The target is a bacterial tetratricopeptide repeat family protein.

Target sequence: MKNLINTAIVSLALLISNYALANFQDGLDAYNKQDYTAAFKEWQPLAKQGNADAQNNLGAMYANGKGTSKDAKQAVYWYQKAAAQENTGAQYNLGVMYTNGKGVSKDAKQAVYWYKKAAEQGYAGAQYNLGVMYANGEGALQDLSKAKYWIKKAYEGGNARAKEALGAFEL

Starting minibinder sequence: MILYGDGDDPYNGDDSSEEEDKEFKEMVKEIFEFLKENGDDVEKLEKKMKELLKKYPEQFSPAINALFNIRLAKYKEEKEQ

Co-folded model of the target and the binder:
Amino acid sequence: MKNLINTAIVSLALLISNYALANFQDGLDAYNKQDYTAAFKEWQPLAKQGNADAQNNLGAMYANGKGTSKDAKQAVYWYQKAAAQENTGAQYNLGVMYTNGKGVSKDAKQAVYWYKKAAEQGYAGAQYNLGVMYANGEGALQDLSKAKYWIKKAYEGGNARAKEALGAFEL
Amino acid sequence: MILYGDGDDPYNGDDSSEEEDKEFKEMVKEIFEFLKENGDDVEKLEKKMKELLKKYPEQFSPAINALFNIRLAKYKEEKEQ
């Protein structure tokens, strides 16, 4: 009895997971065709069910007013859920929201925290931003060794501005 | 596919256009030329930073400040030899 119930639960979870993957792609296809209403309709239920990529994309749609009215607080809400699940884009996006004070109060320490999370996952844009923040002592104590480290990582990851910033260390 | 907020990155780490990158490169070149001649003169550096803030208001960012901070640190290391 117990083993049969556990097998049924696992099989149902696999079926739900495969269905969710297909619906996420439908949202992406709609988004790429600029059918933002359709993309929002596909991703919203997936985001509510805990899909981190859908949560990030829903947050971005709220931030940009695509498929919905622009709403920075809703953007932060969905970014926070995705970022808590280690979604790299949401961690970067949340760092931007704290930097600008959009949907949350401006907070450089929180921005550093979330950029660091995304940077540790190899996101070149976050690596560059983090390096600049260390160079300036914004949201963290100024540390030019950490600044150089992260700017170099961003350069290796293809960030165009990191190339110019590395030149400053060579003067 | 990771979606991003529209044009909001104040450091332009991910959000730059080719036109913004061109203006950024011009600004950096002006900074490096200035630093070669005046890198140890704090008063001139502060004045130059204020000048650049006016000249490149769309491009001014913590990135410009970072370039000056890096040069000041190198100057301090040379002084402490």
């Amino acid at each position: 009895m117990k083993n049969l119930i556990n097998t049924a639960i696992v099989s149902l979870a696999l079926l739900i997971s495969n269905y969710a993957l297909a619906n996420f792609q439908d949202g992406l296809d709609a988004y790429n065709k600029q059918d933002y209403t359709a993309a929002f309709k596909e991703w919203q239920p997936l985001a509510k069910q805990g899909n981190a990529d859908a949560q990030n994309n829903l947050g971005a749609m709220y931030a940009n007013g695509k498929g919905t009215s622009k709403d920075a607080k809703q953007a932060v809400y969905w970014y926070q859920k995705a970022a808590a699940q280690e979604n790299t884009g949401a961690q970067y996006n949340l760092g931007v929201m704290y930097t600008n004070g959009k949907g949350v109060s401006k907070d450089a320490k929180q921005a550093v925290y979330w950029y660091k999370k995304a940077a540790e996952q190899g996101y070149a844009g976050a690596q560059y931003n983090l390096g600049v923040m260390y160079a300036n002592g914004e949201g963290a104590l100024q540390d030019l060794s950490k600044a150089k480290y992260w700017i170099k990582k961003a350069y290796e990851g293809g960030n165009a501005r990191a190339k110019e910033a590395l030149g400053a260390f060579e003067l | 596919m990771i979606l991003y907020g529209d044009g909001d990155d104040p450091y332009n780490g991910d959000d730059s256009s080719e036109e913004e990158d061109k203006e950024f490169k011009e600004m950096v070149k002006e900074i490096f030329e200035f630093l070669k001649e005046n890198g140890d003169d704090v008063e001139k550096l502060e004045k130059k930073m204020k000048e650049l803030l006016k000249k490149y208001p769309e491009q001014f960012s913590p990135a410009i400040n970072a370039l000056f901070n890096i040069r000041l640190a190198k100057y301090k290391e040379e002084k402490e030899q």

All structures and binding outcomes described here come from computation, not measurement.

## Step 1

The binder swaps Ser16→Tyr/Asn69→Gln make the modelled interaction much stronger, and this variant becomes the template for further swaps. In the binder's N-terminal loop, Tyr16 lies against target Arg161, which serine only grazed, while binder Asn12 and Gln59 lose contact with that arginine. On helix 3, the longer Gln69 hydrogen-bonds to target Gln142 instead of Asn136. Either swap could account for the gain.

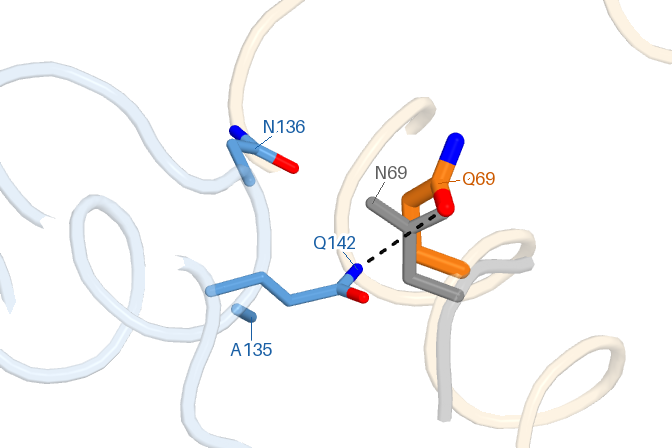
Asn69→Gln, with the old side chain gray, the new one orange, and target Ala135, Asn136 and Gln142 blue. Each close-up shows one of several predicted models, with close polar atoms joined by dashes; the description keeps to bonds found in a majority of the models.

## Step 2

With Tyr11→Arg/Ala66→Leu, predicted binding is sharply reduced. In the template, loop residue Tyr11 rests on target Thr99, Asn129, Val132 and Met133 and hydrogen-bonds to Glu138, while binder Ala66 makes a backbone hydrogen bond to target Asn136. The variant cannot be placed reliably, so lost ring packing and crowding by leucine are only possibilities.

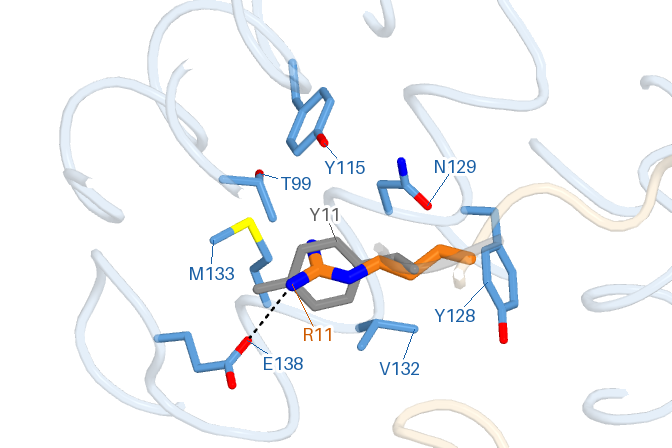
Tyr11→Arg among target Thr99, Asn129, Val132, Met133 and Glu138.

## Step 3

Gly5→Asn/Pro62→Gln underperforms badly in silico. Loop residue Gly5 only brushed target Asn64 and Asn93, and Pro62 on helix 3 made a backbone hydrogen bond to target Asn136. No dependable complex emerges, perhaps because glycine and proline support backbone shapes that their replacements do not favor.

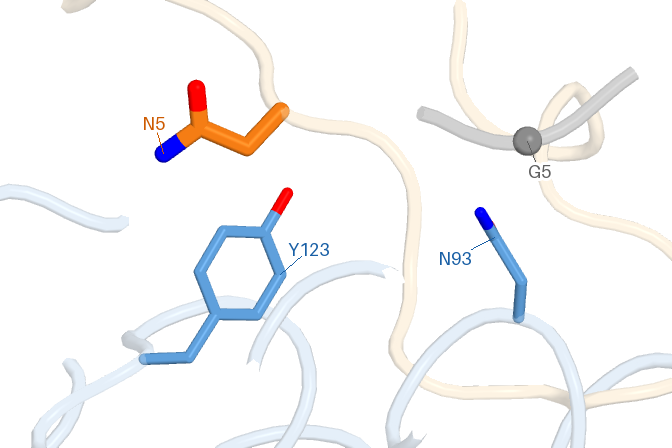
Gly5→Asn overlaid on the template's pose, near target Asn93 and Tyr123.

## Step 4

Asp8→Leu/Asp14→Gln lowers predicted affinity. Leu8 keeps the backbone hydrogen bond to target Asn100 but cannot form aspartate's salt bridge with Lys102. Gln14 still touches target Tyr92 but loses the hydrogen bond to Tyr123. These polar losses in the loop may explain the decline, although binder Ala73 also leaves target Leu144 and binder Lys74 gains a hydrogen bond to the target's Glu170 backbone.

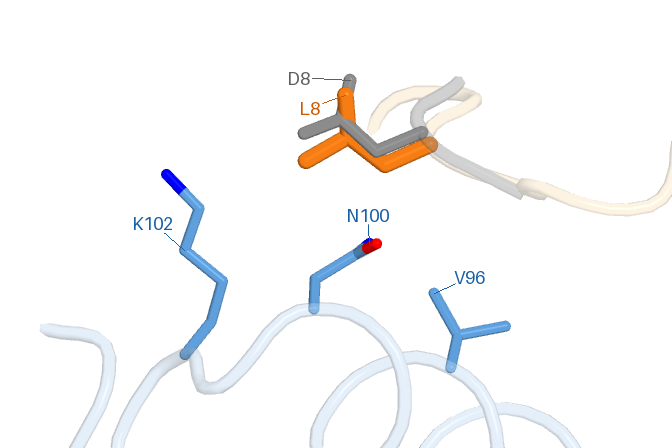
Asp8→Leu beside target Val96, Asn100 and Lys102.

## Step 5

For Tyr11→Trp/Ala73→Gly, the predicted effect is strongly negative. Tryptophan is bulkier than tyrosine and lacks its hydroxyl for bonding to target Glu138. Glycine removes the methyl group that met target Leu144 and may loosen helix 3. Both explanations are tentative, since the variant's placement is uncertain.

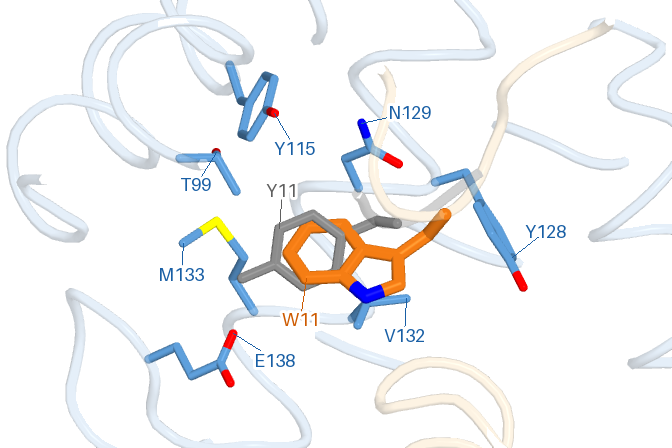
Tyr11→Trp among target Thr99, Asn129, Val132, Met133 and Glu138.

## Step 6

Gly13→Asn/Lys25→Tyr makes the modelled interaction far weaker. The Gly13 backbone hydrogen-bonded to target Asn129 and Asn159, and Lys25 on helix 1 lay against target Glu164. Asparagine may fit the loop poorly, and tyrosine removes a positive charge beside an acid, but there is no trustworthy complex to check either idea.

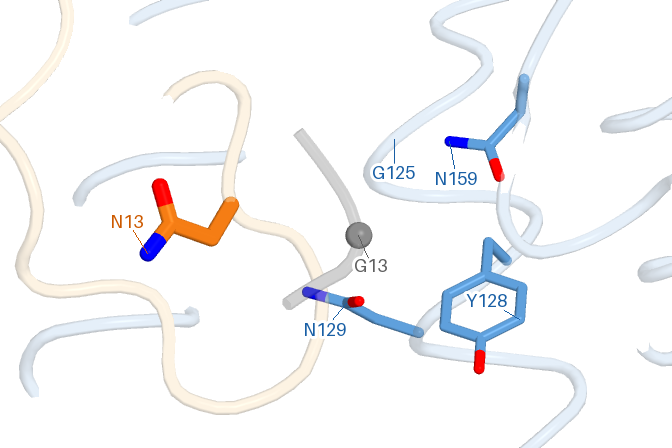
Gly13→Asn overlaid on the template's pose, with target Gly125, Tyr128, Asn129 and Asn159.

## Step 7

After Met1→Gln/Lys25→Leu, predicted affinity is much lower, so the step 1 template stays. Binder Met1 had offered a nonpolar surface to target Leu28 and Tyr31, which probably suit glutamine less well. The new contacts cannot be determined. Lys25 is again replaced beside target Glu164, but its contribution is not isolated.

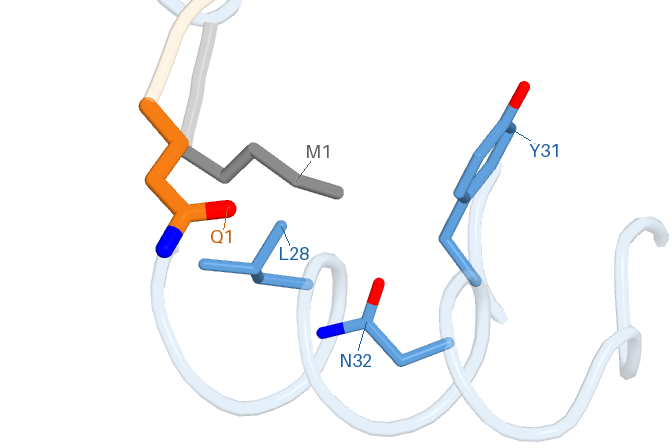
Met1→Gln near target Leu28, Tyr31 and Asn32.

## Step 8

Gly13→Ser/Asp21→Met outperforms the template in silico and replaces it. Ser13 gives up glycine's backbone hydrogen bonds to target Asn129 and Asn159. On helix 1, Met21 exchanges a salt bridge with target Arg161 for packing against Ala160 and Arg161. Covering the alanine and the arginine's hydrocarbon stem plausibly outweighs the lost polar contacts.

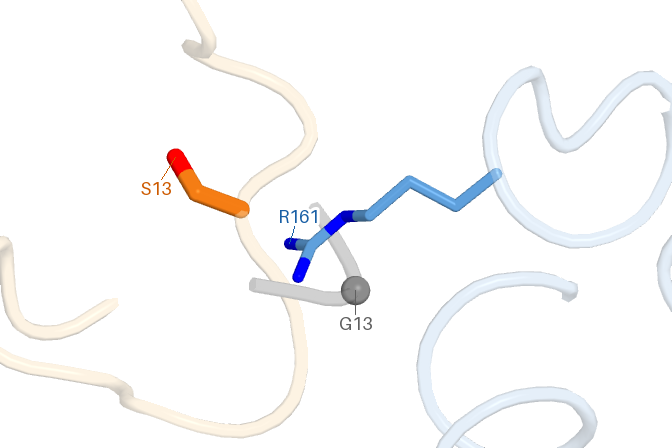
Gly13→Ser near target Arg161, with the old binder overlaid on the new pose.

## Step 9

Ile2→Ala/Lys36→Gly/Gln69→Arg greatly reduces predicted binding. Binder position 2 remains marginal, while Gly36 on helix 1 loses lysine's contact with target Leu171. Arg69 trades target Gln142 for Asn136, lying against it and bonding to its backbone. Binder Asn65 and Ala73 meanwhile release target Asn136 and Leu144, respectively, suggesting a poorer fit along both helices.

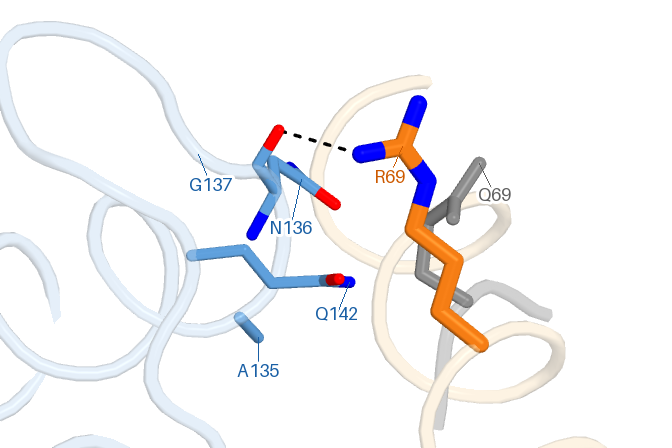
Gln69→Arg with target Ala135, Asn136, Gly137 and Gln142.

## Step 10

With Asp9→Leu/Met21→Trp, the modelled interaction gets much weaker. Loop residue Leu9 reaches target Val96, Asn100 and Lys102, whereas aspartate had no stable partner, and Trp21 meets target Ala160 and Arg161 as methionine did. Binder Met1 and Leu3 also gain interactions, so the contacts do not explain the result.

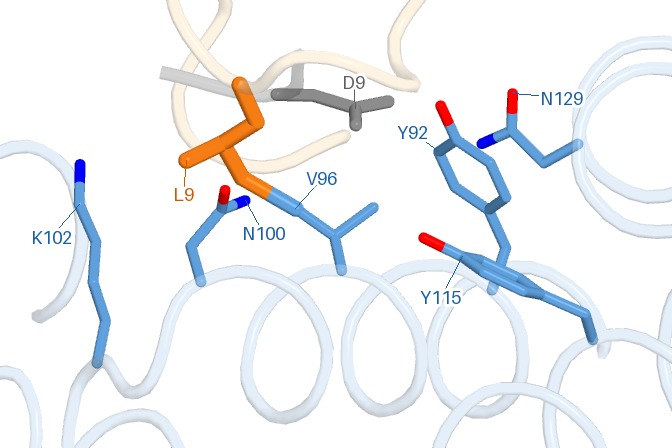
Asp9→Leu near target Val96, Asn100 and Lys102.

## Step 11

Asp9→Thr/Asn12→Glu/Ala73→Lys has a negative predicted effect. Neither loop position engages the target consistently before or after, and Lys73 on helix 3 retains alanine's contact with target Leu144. No clear cause is visible.

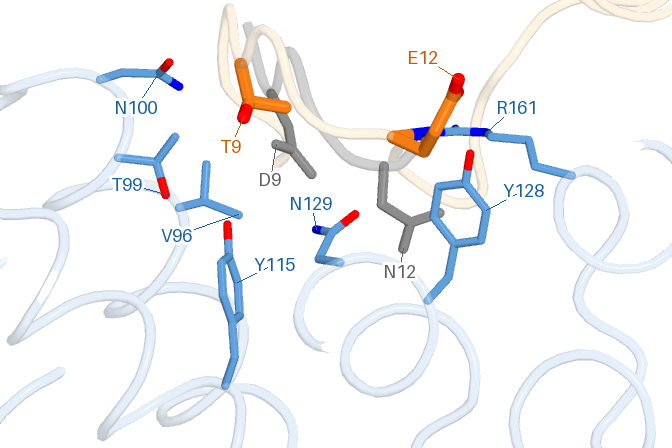
Asp9→Thr/Asn12→Glu with target residues including Val96, Tyr128, Asn129 and Arg161.

## Step 12

Gln69→Tyr/Arg71→Trp underperforms by a wide margin in silico. Tyr69 abandons the hydrogen bond to target Gln142 to lie on Asn136, and Trp71 meets target Phe169 where arginine only skimmed Leu171. Binder Met21 and Ile70 gain packing, but binder Asn65 again loses target Asn136. Added bulk seems a poor substitute for hydrogen bonds on this side of helix 3.

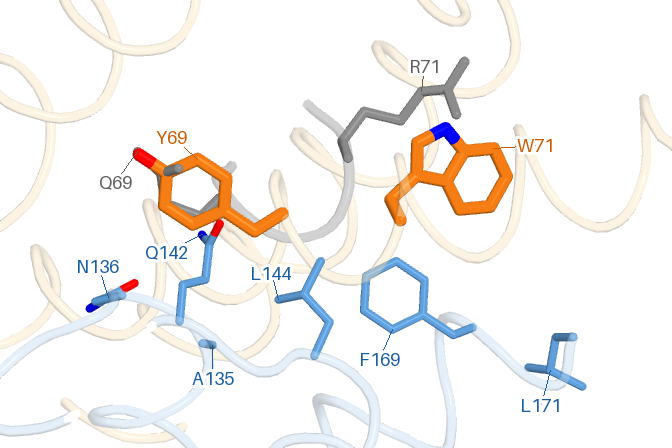
Gln69→Tyr/Arg71→Trp with target Asn136, Gln142, Phe169 and Leu171.

## Step 13

Predicted affinity for Tyr4→Trp/Val28→Met is far lower, leaving the step 8 template in place. Loop residue Trp4 rests on target Gly89 and Tyr123, where tyrosine only grazed Asn93. Met28 on helix 1 extends valine's contact with target Glu164 to Ala165. The binder also shifts, which may mean the larger side chains do not fit the previous arrangement.

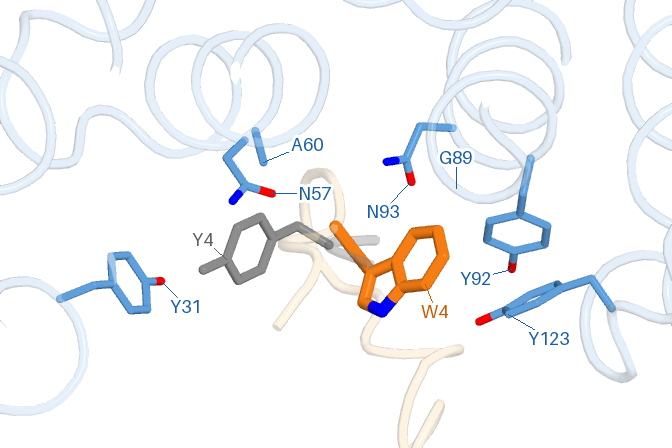
Tyr4→Trp near target Gly89, Asn93 and Tyr123.

## Step 14

Tyr11→Arg/Ser13→Gly/Asn65→Thr improves predicted binding, and all three swaps enter the template. Unlike in step 2, Tyr11 is already disengaged, which may be why an equally detached arginine is tolerated. The binder shifts, the restored Gly13 lightly touches the target, and binder Asp14 gains a salt bridge with target Arg161. Thr65 keeps the hydrogen bond to target Asn136 with less packing. No single swap can be credited.

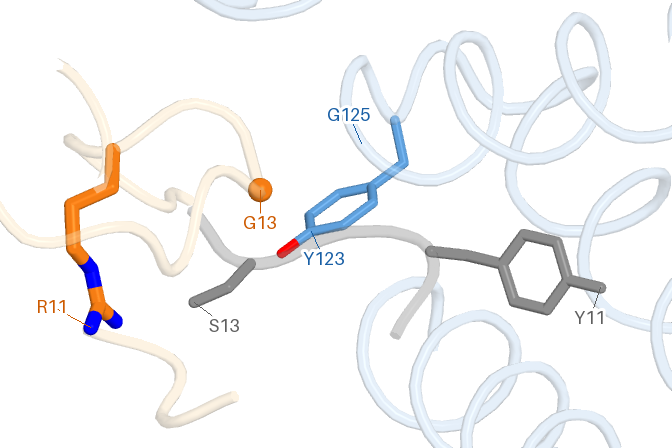
Tyr11→Arg/Ser13→Gly with target Tyr123 and Gly125, the old binder overlaid on the new pose.

## Step 15

Leu35→Ile/Gln69→Asn gives higher predicted affinity and is kept. Ile35 on helix 1 preserves leucine's contact with target Leu171. Gln69 had become only loosely engaged, whereas the shorter Asn69 hydrogen-bonds to target Asn136, perhaps suiting the shifted binder better. Binder Lys74 also moves its hydrogen bond from the backbone of target Leu171 to that of Phe169.

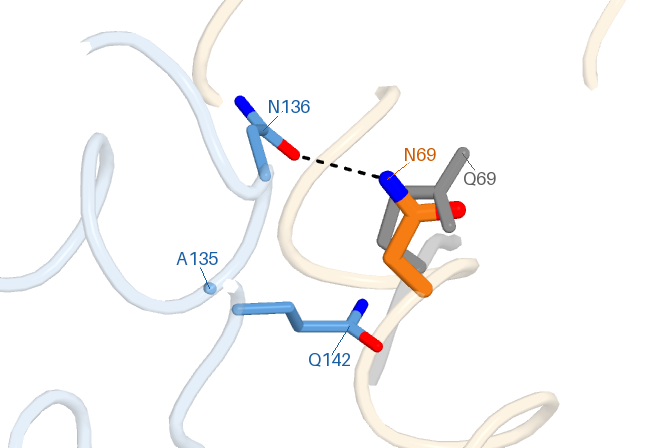
Gln69→Asn with target Ala135, Asn136 and Gln142.

## Final design and target preferences

The step 15 variant is the best of the series and far outperforms the start in silico. Its net swaps are Tyr11→Arg/Ser16→Tyr/Asp21→Met/Leu35→Ile/Asn65→Thr.

Final sequence: MILYGDGDDPRNGDDYSEEEMKEFKEMVKEIFEFIKENGDDVEKLEKKMKELLKKYPEQFSPAITALFNIRLAKYKEEKEQ

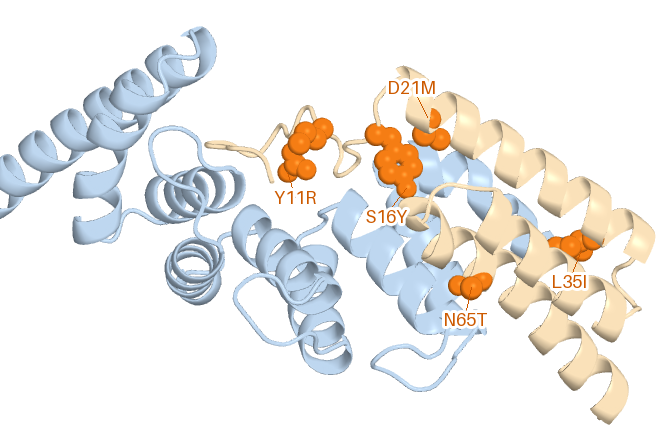
The final complex, with the target pale blue, the binder pale orange and side chains that differ from the start as orange spheres.

The predictions favor a binder that surrounds target Arg161 with aromatic or nonpolar side chains (Tyr16, Met21, Phe24) and an acid (Asp14). Along helix 1, Lys25 and Val28 meet target Glu164, while Phe32, Ile35 and Lys36 cover target Leu171. Helix 3 supplies nonpolar packing through Ala66, Leu67, Ile70 and Ala73, and its short polar Thr65 and Asn69 hydrogen-bond to target Asn136.

Because swaps were made in groups, the cautions are provisional. The predictions disfavor variants with arginine or tyrosine at binder position 69, tryptophan at 4, 21 or 71, glycine at helical contacts, or replacements for Lys25. Additional contacts alone do not ensure higher predicted affinity.